Our target is an HPt domain-containing protein.

Target sequence: MVDQVAVLLPDESAGLEPERLEALYARLGPKEGEDVVCRAMEELAFRLGQAQRFHDAGDDDGLIGCIRALGAIADQIGMCALRRVAEDVVQCARDGDPVALAATLARLARLGERSLYAIWDLQDVTV

Starting binder: RSRSSAQFRRFLSELMREARDFIADIIARFADDDDDDEDVEEAIDAAYRAFIRSRFKEYRRLRR

The two are predicted to dock like this:
């Protein structure tokens, strides 16, 4: 029998909800929908970098505000897994657990980049 | 099939690296005695956002 590694499930890491994107495109049409999604992607990239800046500076209040905004954007475009990790980061910051905060923030950064890759791929194939 | 995806992944990786260099440069320019920390923070955020938007616009333009 052959090793079954090749039958492994596709990645679940992005956790996109296509209904949110479908609703955006239905409301706005393909061109304006693409523009809105791209602006959301720009804002997510901005917030990911800003979160690292606040964390490096020890500014927990700035970090919490930044991550909440990131989570709201993620929710708007259907990035439900990213929204959940964002909630975990906020909780770790409020708990004052620096090891957990660093770990969950690193997880957020990796998932955020993966989510951006996934939504770009989805948008690229739709037309 | 993944050519567009690989190109975007390289773009995003380079963008995030360039953004770190960009923000470090802006912070250095505001390193003096500015006593309006909130105004400085807003200026940094605006410049960083403009940098990100400018790179996404250029990437989308070159794709056409």
């Amino acid at each position: 029998m052959v090793d079954q590694v090749a039958v492994l499930l596709p990645d679940e890491s992005a956790g996109l909800e296509p209904e949110r994107l479908e609703a955006l495109y239905a409301r706005l049409g393909p061109k304006e929908g693409e523009d809105v999604v791209c602006r959301a992607m720009e804002e997510l990239a901005f917030r990911l970098g800003q979160a690292q800046r606040f964390h490096d500076a020890g500014d927990d209040d700035g970090l919490i505000g930044c991550i909440r905004a990131l989570g709201a954007i993620a929710d708007q475009i259907g990035m439900c897994a990213l929204r959940r990790v964002a909630e975990d980061v906020v909780q770790c910051a409020r708990d004052g657990d620096p090891v957990a905060l660093a770990a969950t923030l690193a997880r957020l950064a990796r998932l955020g980049e993966r989510s951006l890759y996934a939504i770009w791929d989805l948008q690229d194939v739709t037309v | 099939r993944s050519r567009s995806s690989a190109q975007f992944r390289r773009f995003l990786s380079e963008l995030m690296r360039e953004a770190r260099d960009f923000i470090a440069d802006i912070i250095a320019r505001f390193a003096d005695d500015d006593d309006d920390d909130e105004d400085v923070e807003e200026a940094i955020d605006a410049a960083y956002r403009a940098f990100i938007r400018s790179r996404f616009k250029e990437y989308r333009r070159l794709r056409r």

Every structure here is computed, and every effect on binding is a judgement from how a prediction model scores the interface, not a measurement.

We begin with F8D/I52L, which is inferior to the starting design by the score. Binder F8, in helix 1, trades an aromatic ring for a charge, while I52, in helix 2, only changes shape. Neither design docks reliably, so contacts cannot tell us which substitution matters.

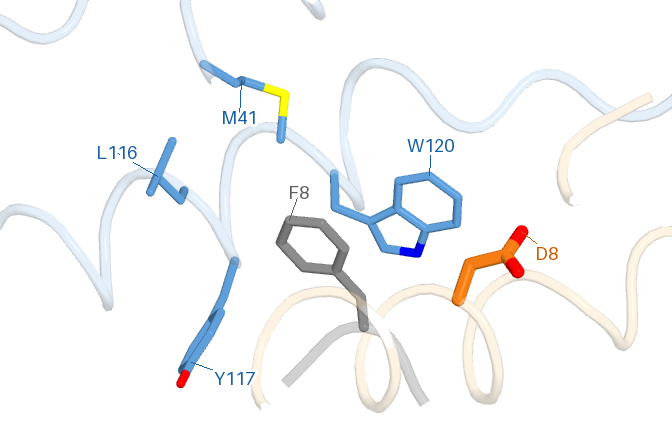
F8D near target M41, L116, Y117 and W120, with the old side chain gray, the new one orange and target residues blue. These views use one predicted model apiece and draw its polar contacts as dashes; the text counts only contacts that most of the models share.

Next comes R49G/F56E, a predicted loss. Both positions lie in helix 2. Glycine tends to weaken helices and glutamate replaces a hydrophobic ring, but with the binder's placement still uncertain, these are only possible causes.

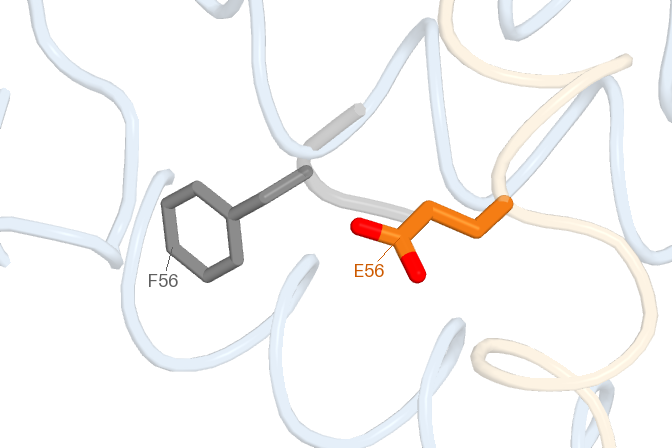
F56E, with the old binder overlaid on the new pose and no target residue near enough to draw.

With R9H, the score is essentially unchanged. This helix 1 position gives up a long, positive side chain for a mostly neutral ring, and no dependable pose emerges.

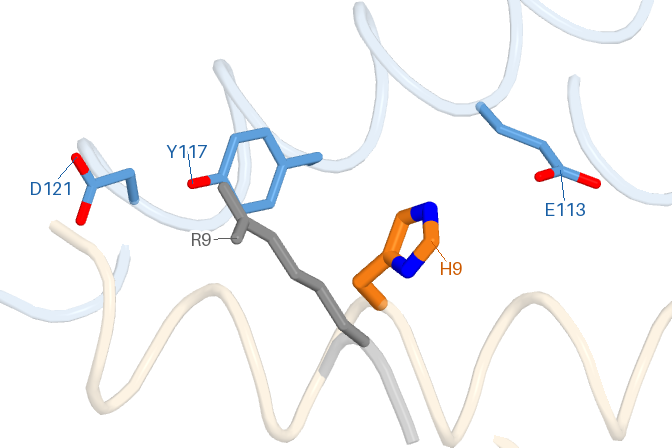
R9H beside target E113, Y117 and D121.

E41Q/Y48L also comes out about level. It removes a charge and an aromatic ring from helix 2, but without a settled interface, a tie says little about either position.

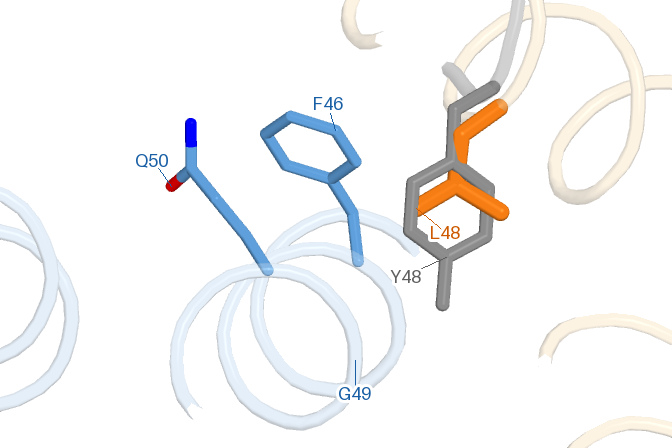
Y48L beside target F46, G49 and Q50.

R60Q makes no real difference to the prediction. It takes a positive charge from the far end of helix 2, and the docking remains uncertain.

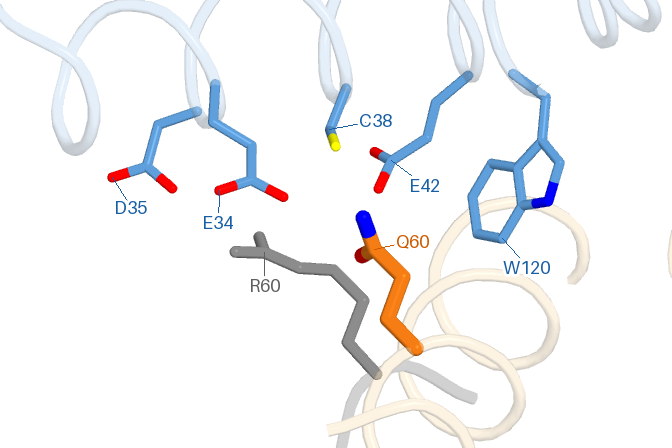
R60Q with target E34, D35, C38, E42 and W120.

The mutant D45E/F56M is predicted to bind worse. In helix 2, an acid grows longer and a ring becomes a flexible chain. Again we have no trustworthy contacts to separate their effects.

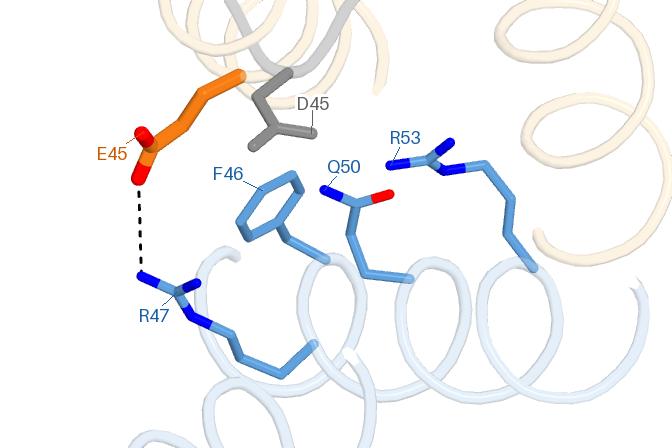
D45E with target F46, R47, Q50 and R53.

R49E/R53P/Y59F is inferior by the score, so we still hold the starting design. It reverses a charge, inserts a proline and removes a hydroxyl, all in helix 2. Proline could disrupt that helix, though there is no reliable pose in which to check.

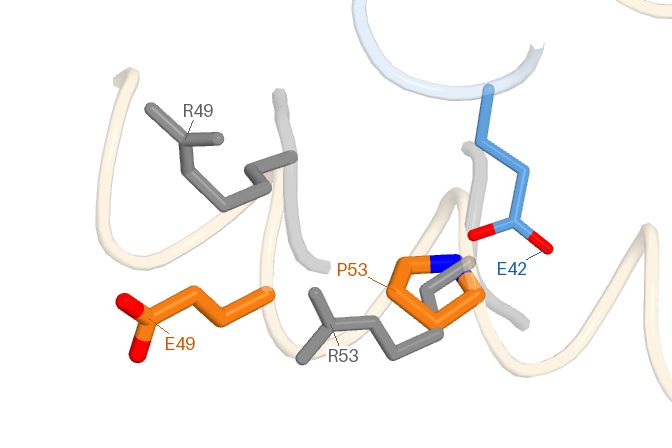
R49E and R53P near target E42, with the old binder overlaid on the new pose.

Y59F alone is a predicted gain and becomes the best design so far. Now the binder docks convincingly, with its F59 against target W120. Dropping the hydroxyl leaves a more hydrophobic ring, which plausibly suits the tryptophan. Notice that the previous mutant contained this same substitution, so its companions apparently masked the benefit.

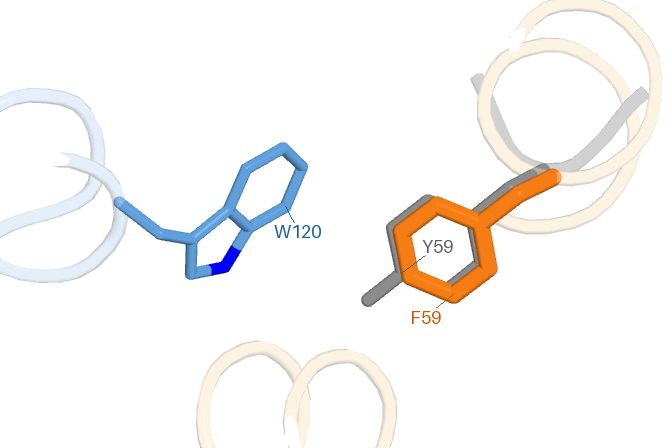
Y59F next to target W120.

On that background, R9N is predicted to bind far worse. Binder R9 lies against target Y117 and forms a salt bridge with target D121. Asparagine is shorter and uncharged, and with it the pose becomes unreliable again. The arginine may help hold helix 1 in place at this stage; when histidine made no difference, there was no settled pose to lose.

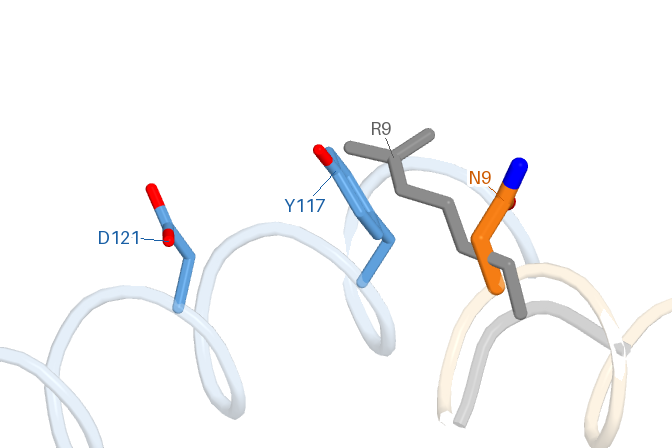
R9N with target Y117 and D121.

D45E, this time by itself, is superior by the score, and we keep it. Binder D45 touches target F46, hydrogen-bonds to target Q50 and forms a salt bridge with target R53. Glutamate retains the F46 and Q50 contacts but loses that bridge, and the one from binder R9 to target D121 goes too. The contacts do not explain the gain, although glutamate generally suits a helix better than aspartate. Its earlier loss came with F56M and without F59.

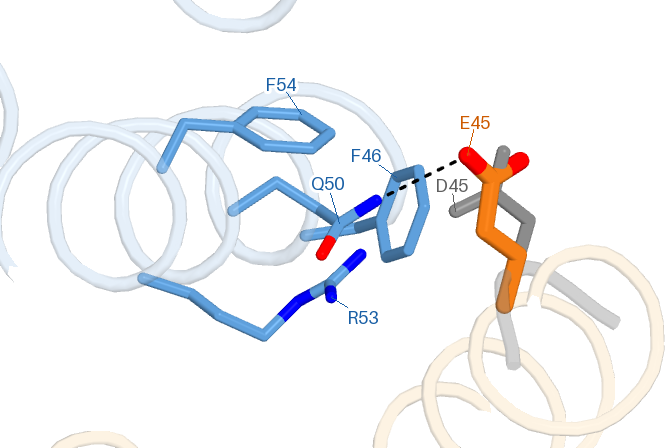
D45E among target F46, Q50, R53 and F54.

F56Y gives a predicted loss. Binder F56 rests on target M41, E42 and A45, and tyrosine loses A45. Elsewhere, binder R9 regains its bridge to target D121, and binder R63 switches its bridge from target D124 to E34. This patch seems to prefer a plain hydrophobic ring, which would also fit the losses in the mutants carrying glutamate or methionine here.

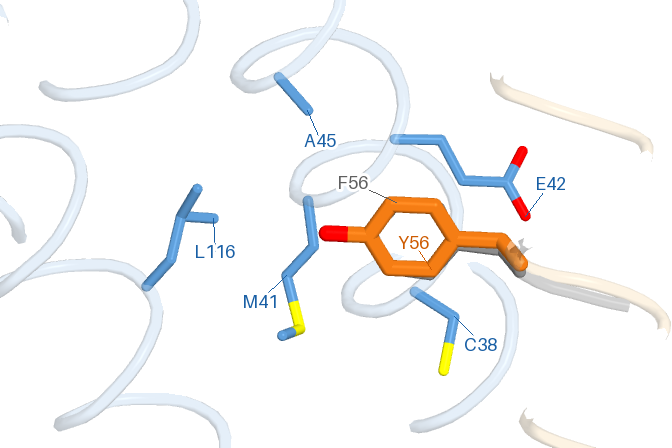
F56Y with target C38, M41, E42, A45 and L116.

I27R/E45N is predicted to bind worse. Binder I27, in helix 1, leans on target R53, and arginine there brings two positive charges together. Binder N45 hydrogen-bonds to target Q50 and R53, but no longer touches F46. Packing of binder M16 on target L48, and of binder I52 on target F46, also disappears. Both repulsion and lost packing could contribute.

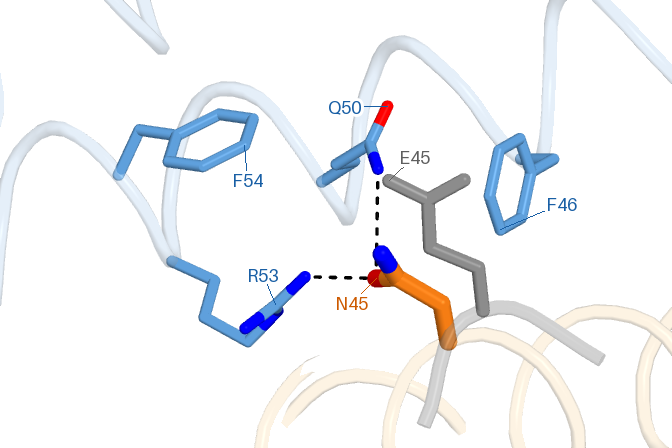
E45N among target F46, Q50, R53 and F54.

L12Y/M16Q is superior by the score and is carried forward. In helix 1, binder L12 contacts target E113, L116 and Y117; the larger tyrosine keeps these and also reaches target A45. Binder M16 sits on target A45 and L48, whereas glutamine hydrogen-bonds to the backbone of A45. Binder R9 also recovers its bridge to target D121. Broader packing and a well-placed amide may both help, but we cannot divide the credit.

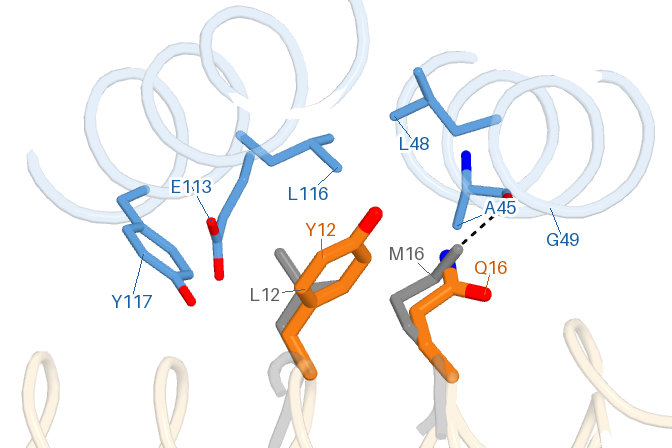
L12Y and M16Q with target A45, L48, G49, E113, L116 and Y117.

For E18D/R63N/R64Q we see a predicted gain, making it the best design so far. Binder positions 18, in helix 1, and 64, at the tail, have no lasting target contact before or after. Binder R63 touches target W120 and pairs with target D124, and asparagine gives up both. The local contacts therefore offer no explanation for the gain.

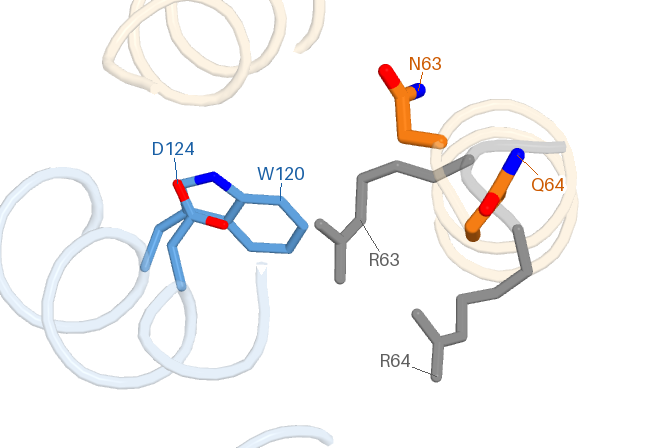
R63N and R64Q with target W120 and D124.

S5E is predicted to bind better, and we keep it too. Near the start of helix 1, binder S5 hydrogen-bonds to target D121; glutamate instead lies against target Y117. Binder Y48 gains a hydrogen bond to the backbone of target G49. Meanwhile binder S4 loses its hydrogen bond to target W120, binder F8 leaves target M41, and binder R9 leaves target Y117. This suggests the binder settles somewhat differently, so the benefit may extend beyond position 5.

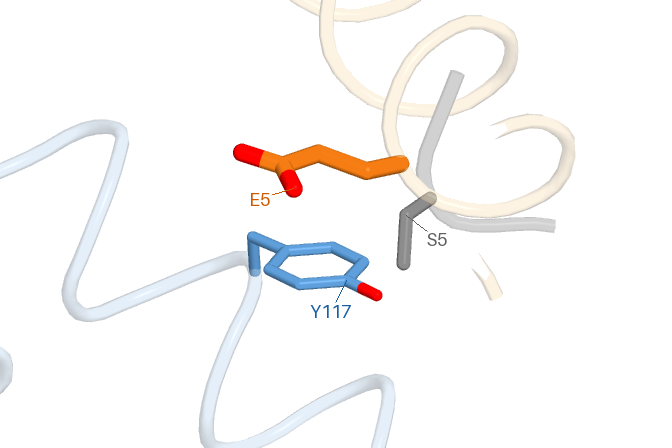
S5E near target Y117, with the old binder overlaid on the new pose.

R1M/E41Q/I52V scores about the same and is not adopted. Binder position 1 stays clear of the target. Binder E41 bridges to target R53 and touches target F54, and glutamine does neither. Binder V52 keeps isoleucine's contacts with target E42 and F46. Binder I23 picks up target R53, while binder Y48 loses its backbone hydrogen bond. Either these changes offset one another or each matters little.

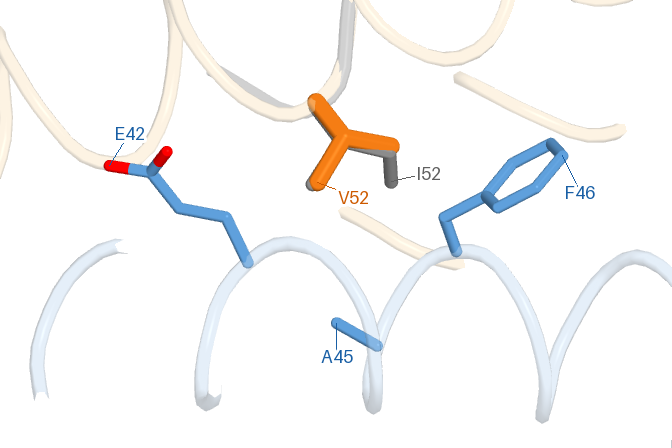
I52V with target E42, A45 and F46.

The best design overall thus carries S5E/L12Y/M16Q/E18D/D45E/Y59F/R63N/R64Q. It is far superior to the start by the score, and its interface is predicted with confidence.

Final binder: RSRSEAQFRRFYSELQRDARDFIADIIARFADDDDDDEDVEEAIEAAYRAFIRSRFKEFRRLNQ

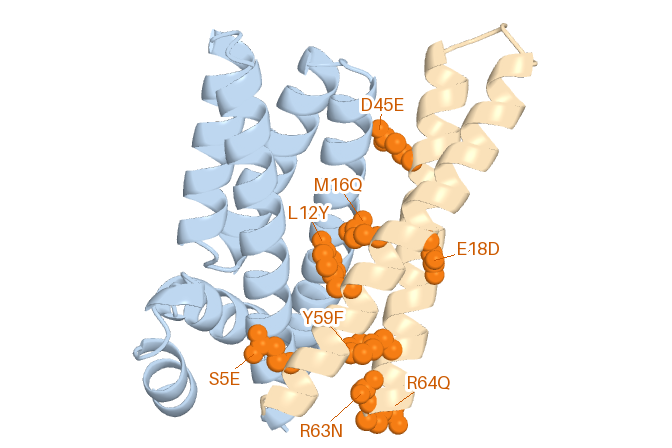
The final complex, with the target pale blue, the binder pale orange and side chains that differ from the start as orange spheres.

So what does this target want? The predictions favor aromatic side chains from both binder helices against its helical surface. Phenylalanine is preferred to tyrosine at binder 59, against target W120, and at binder 56, against target E42 and A45. In helix 1, binder F8 covers target L116, Y117 and W120, and binder Y12 covers target A45, E113 and L116. Binder Y48 and a branched hydrophobic residue at 52 meet target F46, though these two, like F8 and Y12, were never changed alone.

Around that packing, the predictions favor glutamate at binder 5, on target Y117, and at binder 45, on target F46 and Q50. Binder Q16 and Y48 supply hydrogen bonds to the target backbone, and binder N63 ends up against target W120. Salt bridges link binder R20, E41, R49 and R60 to target D56, R53, E43 and E42, respectively, but several gains came while bridges were being lost, so they are a poor guide by themselves.

The predictions argue against a hydroxyl on the rings at binder 56 or 59, and against asparagine at binder 9, at least while arginine is helping to seat helix 1. More tentatively, since these came only in combinations, they disfavor an acid replacing binder F8 or F56, glycine or proline within helix 2, and a positive charge at binder 27 facing target R53.